# Designing an antibody Fv against a RelE/ParE family toxin

The target was a type II toxin-antitoxin system RelE/ParE family toxin from Gordonia malaquae.

Target sequence: MDPGDWQIVLSDEVDRWWGTLSPADTDRARVAINRLRTLGPRLRMPHSRQLSHSLWELRFRCDNAHQRINYTIDADRRIVTLTRFRKQRNNERNEVRRAQGALTRFQEGEHR

Starting Fv, with VH and VL each numbered sequentially: VH: EVQLQQSGPELVQPGASVKISCKTSGYTFTYAYMHWVKQSHGKSLEWIGGIMPLNGRTSYKQSFKDKATLTVDKSSSTAYMELNSLTSEDSAVYYCATIPEGYWGQGTLVTVSA VL: DILLTQSPAILSVSPGERVSFSCRASQSEDVIMHWFQQRINGSPRLLIEYTDELASGIPSRFSGSGSGTDFTLTINSVESEDIADYYCQQSESDTYTFGSGTKLEIK

Here is the predicted structure of the unmutated complex.
Amino acid sequence: MDPGDWQIVLSDEVDRWWGTLSPADTDRARVAINRLRTLGPRLRMPHSRQLSHSLWELRFRCDNAHQRINYTIDADRRIVTLTRFRKQRNNERNEVRRAQGALTRFQEGEHR
Amino acid sequence: EVQLQQSGPELVQPGASVKISCKTSGYTFTYAYMHWVKQSHGKSLEWIGGIMPLNGRTSYKQSFKDKATLTVDKSSSTAYMELNSLTSEDSAVYYCATIPEGYWGQGTLVTVSA
Amino acid sequence: DILLTQSPAILSVSPGERVSFSCRASQSEDVIMHWFQQRINGSPRLLIEYTDELASGIPSRFSGSGSGTDFTLTINSVESEDIADYYCQQSESDTYTFGSGTKLEIK
């Protein structure tokens, strides 16, 4: 029996972006987040991809674009979002680098 | 577990107003639009509007802009819909819902007496 | 607003038959469709989200497909508990629209 749902924590970047969404796009994003909340580390393609040991990418469509939210899995069944970007032809490398930077800052804050 | 608990049935006079509540639990209320849907007897579902608790942003179907007012109380995780200037055409079951995930309230029957 | 036209208004089938529900959107846009079931005296229940993704707890006999303006809900082997009204629902920009519904009857 599963112990319960995962706790999703929105970073400031993701929170601000969330507030810009229309009703329809909010519902699309919320469905994606709820898949993550229910399945956690079990969520797989096409909805999630692991980018590195501690970095994952949530994948969904909203706002007429392919959206990505990068996240890490923390202790105590907690999933912490880091960055969000709209997938474009050639922006993935830069956005993954940015997500890794955000992950590093989060990990350093945990040890303060 | 997710629960959307609506206020009880309303019997009202034409011209009056009614305020329906939708108390929620078991999900993160702040980040999900709360939607309201009308269903007249024997008829299809009709979307009224939605409200984002995070910032109070609302969206309404055009035909309901002057009929319905959506509000939220984040501290109690409760959404409200006020219907004004009621007529017999407003008699229906009204649902609150988080539509894409399929969490719906049990419905609130509003009956406008002739 | 996008209008959703569901056809037919009533489907009457025997237990075990395959049935398909049609929903057509009035505009040629990148429309994403959700499907709901409503049994008599019940609240609507999500079946299919995002055109073809089965909602949590929904039996695998249900499936969805479509793109553009034409969308289909399919039950591959109808059971008596599937007697209900079925609605398509789209969300584009700031507004939502439900289809007129298709009633499923079991012979």

All structures and binding outcomes here were computed predictions, not measurements.

## The CDR-L3 tyrosine

The first variant carried VL Y96F. In the starting design, this CDR-L3 tyrosine packed against target Ala24 and Asp27 and hydrogen-bonded to Asp27. Predicted binding stayed about level, and the parent sequence was retained. Phenylalanine keeps the ring but lacks the hydroxyl, so the ring may have been sufficient. That inference was tentative, because the variant could not be placed reliably on the target.

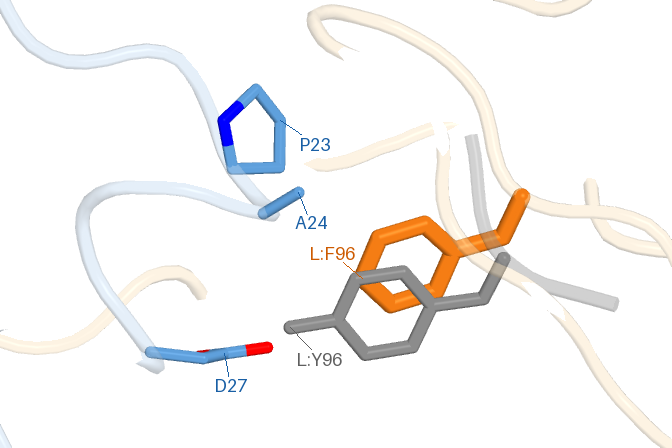
VL Y96F beside target Pro23, Ala24 and Asp27, with the old side chain in gray, the new one in orange and target residues in blue. Throughout, dashed lines are the polar contacts of just the one model drawn; a bond that most other predictions lack is treated as absent in the text.

VL Y96R exchanged the same ring, and its contacts with target Ala24 and Asp27, for a flexible, positively charged side chain. For this variant, the interface was predicted to bind worse, and the tyrosine stayed. No dependable model of the complex emerged. Arginine could in principle pair with the aspartate, but perhaps it substituted poorly for a flat aromatic surface.

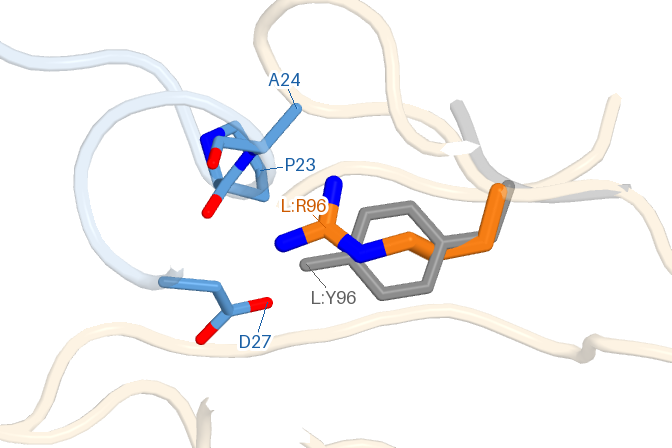
VL Y96R, superimposed on the parent complex, near target Pro23, Ala24 and Asp27.

## Around the target's helices

VH A32D replaced a CDR-H1 alanine that rested against target Arg30. The replacement improved predicted binding and entered the parent sequence. VH Asp32 formed a salt bridge with Arg30, and this charge pairing was the likely source of the gain. Contacts shifted elsewhere too: VL Ser91 gained a hydrogen bond to target Asp27, while VL Asp30 and VL Glu53 lost their salt bridges to target Arg61 and Arg35, respectively.

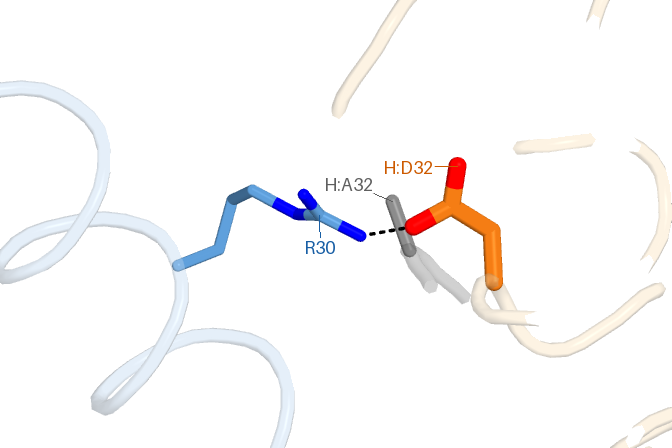
VH A32D beside target Arg30.

The next variant combined VH R57W/VL Y96H. VH Arg57, in CDR-H2, packed against target Thr20 and hydrogen-bonded to the backbone of Leu21. VL Tyr96 by now lay against target Pro23 and bonded to its backbone. Predicted binding dropped sharply, and neither replacement was kept. The binding geometry was uncertain. Tryptophan lacks arginine's flexible reach and histidine is shorter than tyrosine, so either might have disrupted a backbone contact.

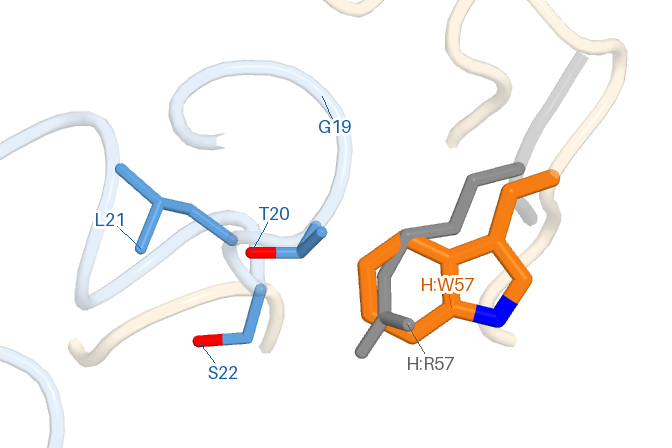
VH R57W, overlaid on the parent complex, near target Gly19, Thr20, Leu21 and Ser22.

VL E92D shortened a CDR-L3 glutamate that engaged target Arg28 through a salt bridge and a backbone hydrogen bond. The interface was predicted to bind about as before, so the parent sequence stood. The aspartate no longer engaged Arg28 and only grazed target Ala24. New packing of VH Glu101 on target Arg30 and VL Tyr96 on Ala24 may have compensated, or the salt bridge may have contributed little.

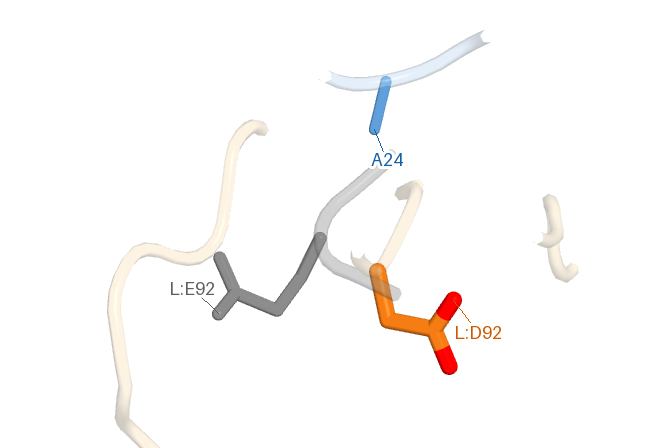
VL E92D near target Ala24, with the parent Fv superimposed on the variant complex.

VH N55Q lengthened a CDR-H2 asparagine that sat against target Gly19 and hydrogen-bonded to its backbone. This greatly weakened predicted binding, and asparagine was retained. The variant yielded no trustworthy binding arrangement. Both residues carry an amide, so length was the probable difficulty: a backbone partner has little freedom to move, and an extra methylene can push the amide out of position.

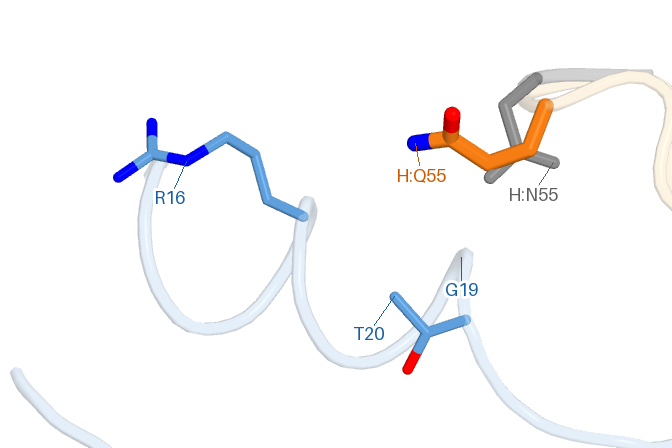
VH N55Q near target Arg16, Gly19 and Thr20.

VH M52L changed a CDR-H2 methionine that only brushed target Trp18 and Thr26. Predicted binding rose, and the variant became the parent sequence. The leucine packed against target Gly19, while neighbouring VH Leu54 gained contact with Trp18 and VH Asp32 with Arg30. A branched, less flexible hydrophobic side chain may have seated the loop better against this helix.

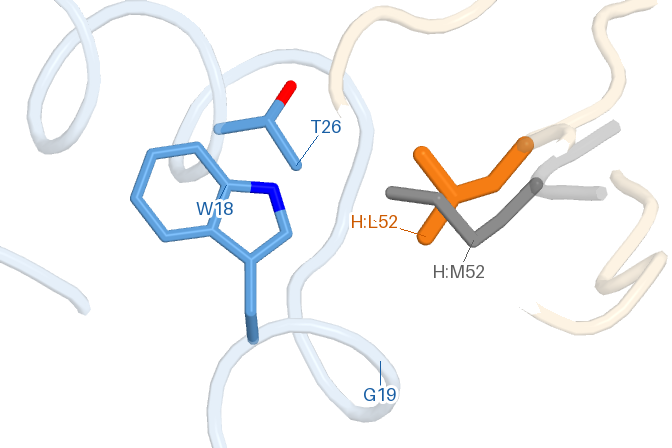
VH M52L beside target Trp18, Gly19 and Thr26.

In VH P100I/VL I32A, the replacements fell on a CDR-H3 proline touching target Asp27 and a CDR-L1 isoleucine touching target Arg28. The interface was predicted to bind better, and both were carried forward. VH Ile100 still packed against Asp27, whereas VL Ala32 scarcely reached Arg28. VH Glu101 gained a hydrogen bond to target Asn34 and VH Arg57 to the backbone of Thr20, although VH Leu52 lost its contact with Gly19. Removing the proline or trimming the isoleucine may have let the loops settle, but neither was tested alone.

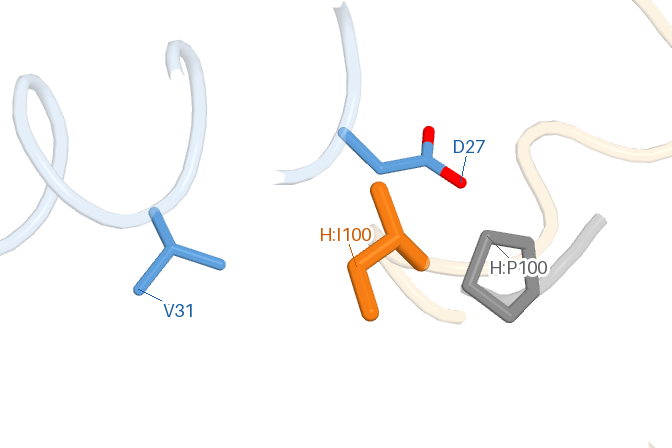
VH P100I near target Asp27 and Val31.

## The surface around target Pro23

VH Y33W/VL S93K altered both sides of this region. VH Tyr33, in CDR-H1, covered target Ser22, Pro23 and Thr26 and hydrogen-bonded to the backbone of Leu21. VL Ser93, in CDR-L3, made a backbone-to-backbone hydrogen bond with target Ala24. The pair improved predicted binding and joined the parent sequence.

The tryptophan covered the same residues, now hydrogen-bonding to target Thr26 instead of Leu21. The lysine preserved the backbone bond and added salt bridges to target Asp25 and Asp63. A broader ring and a complementary charge were both plausible contributors, and their effects could not be separated.

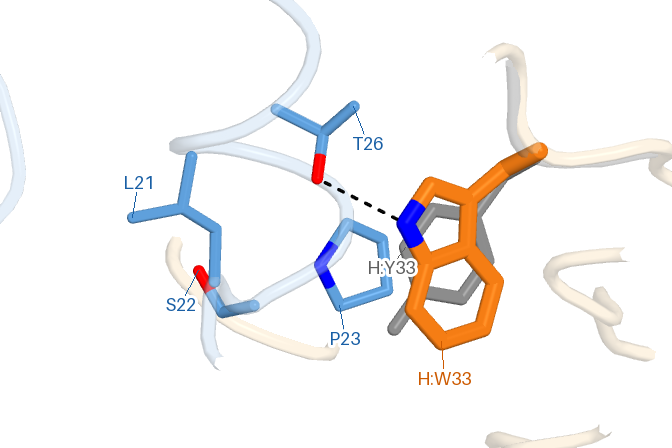
VH Y33W beside target Leu21, Ser22, Pro23 and Thr26.

VL D94S removed the charge from a CDR-L3 residue at the fringe of target Ser22 and Pro23. Predicted binding was essentially unchanged, and the replacement was not adopted. Serine made equally slight contact, suggesting that the charge mattered little here.

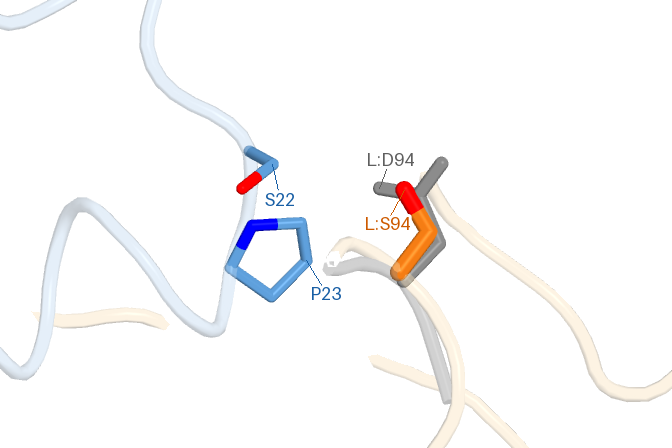
VL D94S near target Ser22 and Pro23.

The same replacement reappeared in VH Y27R/VH G102S/VL D94S. Neither VH Tyr27 in CDR-H1 nor VH Gly102 in CDR-H3 had a consistent target contact, and VL Asp94 only skimmed target Ser22 and Pro23. This interface was predicted to bind better, and all three replacements passed into the parent sequence.

VL Ser94 now packed against target Pro23, but VH Ser102 made no lasting contact, and VH Arg27 lay near the like-charged target Arg30. The contacts did not readily explain the gain. Since VL D94S alone had been neutral, at least one VH replacement probably contributed, perhaps through loop conformation.

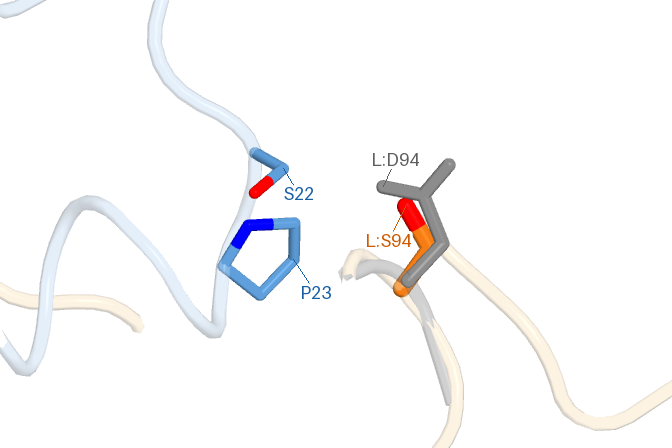
VL D94S, as part of the triple replacement, near target Ser22 and Pro23.

## Aromatic and charged contacts across both chains

VH Y31D replaced a CDR-H1 tyrosine that packed against target Leu10, Asp15 and Trp18, hydrogen-bonded to Asp15 and made a backbone hydrogen bond with Trp18. The replacement weakened predicted binding and was discarded. Aspartate kept the Trp18 contacts and formed a salt bridge with target Arg30, but lost Leu10 and Asp15. Another acid beside Arg30 apparently could not make up for what the tyrosine had provided.

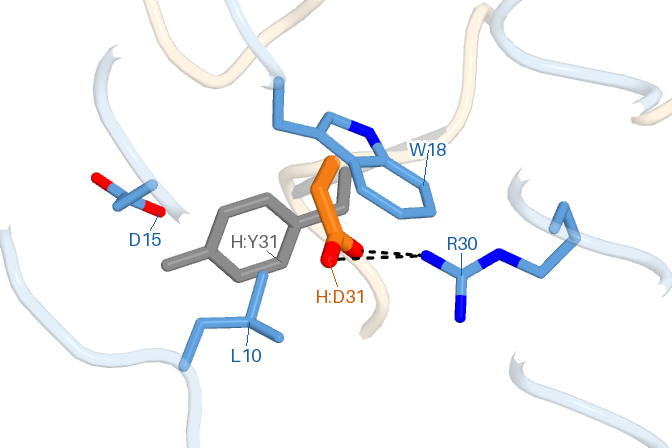
VH Y31D among target Leu10, Asp15, Trp18 and Arg30.

VH D32Y/VH R57Q/VL K93T exchanged three charged residues for neutral ones. VH Asp32 paired with target Arg30, and VH Arg57 bonded to the backbone of target Gly19 and Leu21. VL Lys93 touched target Ser22, bonded to the Ala24 backbone and paired with Asp25 and Asp63. Predicted binding fell steeply, leaving the parent sequence in place. No convincing complex was obtained. The new side chains could not form salt bridges, a likely cost, though no single replacement could be blamed.

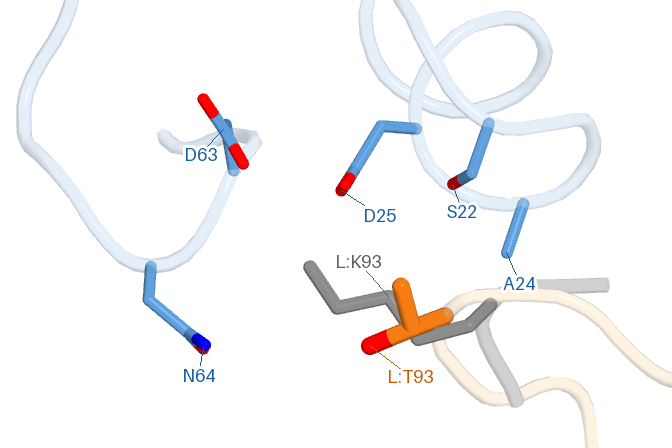
VL K93T near target Ser22, Ala24, Asp25, Asp63 and Asn64.

VH Y31F/VH I100F introduced two phenylalanines. VH Tyr31 lay against target Leu10, Asp15 and Trp18, bonding to the latter two, and VH Ile100 rested on target Asp27. The interface was predicted to bind far worse, and the pair was set aside.

VH Phe31 kept its contacts with target Leu10 and Trp18 and reached Ile33, but lost Asp15. VH Phe100 still touched target Asp27, while VL Lys93 and VL Ser94 lost their packing on Ser22 and Pro23. Both replacements tried at VH position 31 gave up the hydrogen bond to Asp15, which suggested that the hydroxyl mattered. Here, added bulk at position 100 could also have been responsible.

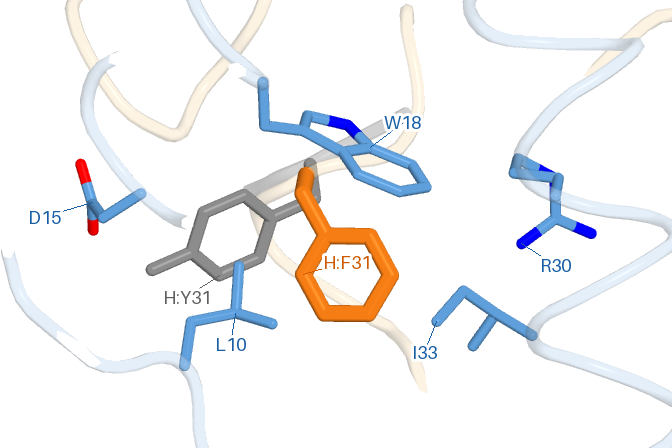
VH Y31F among target Leu10, Asp15, Trp18, Arg30 and Ile33.

VL Y50I/VL Y96G removed two tyrosines. VL Tyr50, in CDR-L2, packed against target Arg28. VL Tyr96 packed against target Pro23 and hydrogen-bonded to Asp27 and to the backbone of Pro23 and Ala24. The combination severely weakened predicted binding and was not kept.

The isoleucine touched target Val31 instead, the glycine had no stable contact, and VL Lys93 lost its salt bridge to target Asp25. Removing the side chain at position 96 probably left a gap, consistent with the earlier hint that a large ring suited this site. The change at position 50 may also have contributed.

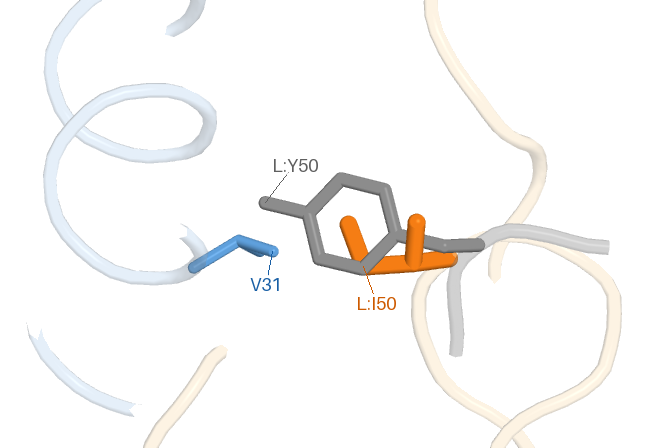
VL Y50I near target Val31, with the parent Fv superimposed on the variant complex.

## The interface as a whole

The best design carried VH Y27R/A32D/Y33W/M52L/P100I/G102S and VL I32A/S93K/D94S. It was predicted to bind far better than the starting Fv, with a confidently modelled interface.

Its sequence was: VH: EVQLQQSGPELVQPGASVKISCKTSGRTFTYDWMHWVKQSHGKSLEWIGGILPLNGRTSYKQSFKDKATLTVDKSSSTAYMELNSLTSEDSAVYYCATIIESYWGQGTLVTVSA VL: DILLTQSPAILSVSPGERVSFSCRASQSEDVAMHWFQQRINGSPRLLIEYTDELASGIPSRFSGSGSGTDFTLTINSVESEDIADYYCQQSEKSTYTFGSGTKLEIK

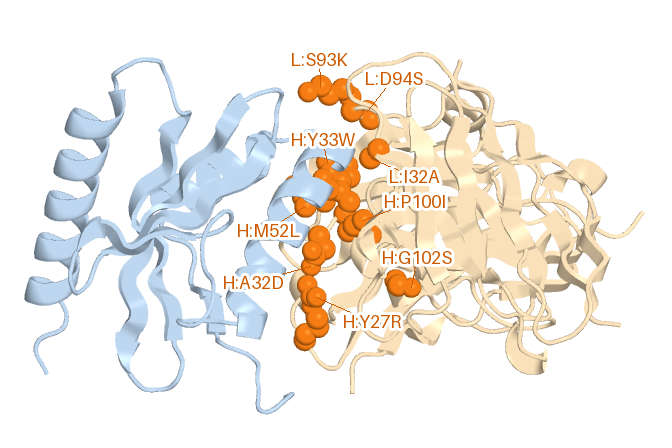
The whole complex, with the target in pale blue, the Fv in pale orange and side chains that differ from the start as orange spheres.

The predictions favored aromatic side chains that could both pack and hydrogen-bond: VH Tyr31 at target Leu10, Asp15 and Trp18, VH Trp33 at target Pro23 and Thr26, and VL Tyr96 at target Pro23, Ala24 and Asp27. The most favorable models also matched charges, with VH Asp32 and VH Glu101 facing target Arg30, and VL Lys93 facing target Asp25 and Asp63. VH Asp32 was the only one of these whose benefit was shown by a single replacement.

Along the target backbone from Gly19 to Leu21, the predictions favored the short amide of VH Asn55 and the long reach of VH Arg57, with leucine nearby at VH position 52. VL positions 92 and 94 tolerated the modest changes tried. The models argued against lengthening VH Asn55, trading VH Tyr31 for an acid or putting arginine at VL position 96. On the less direct evidence of combined replacements, they also disfavored neutralizing the charged contacts or stripping the interface tyrosines of their rings or the VH Tyr31 hydroxyl.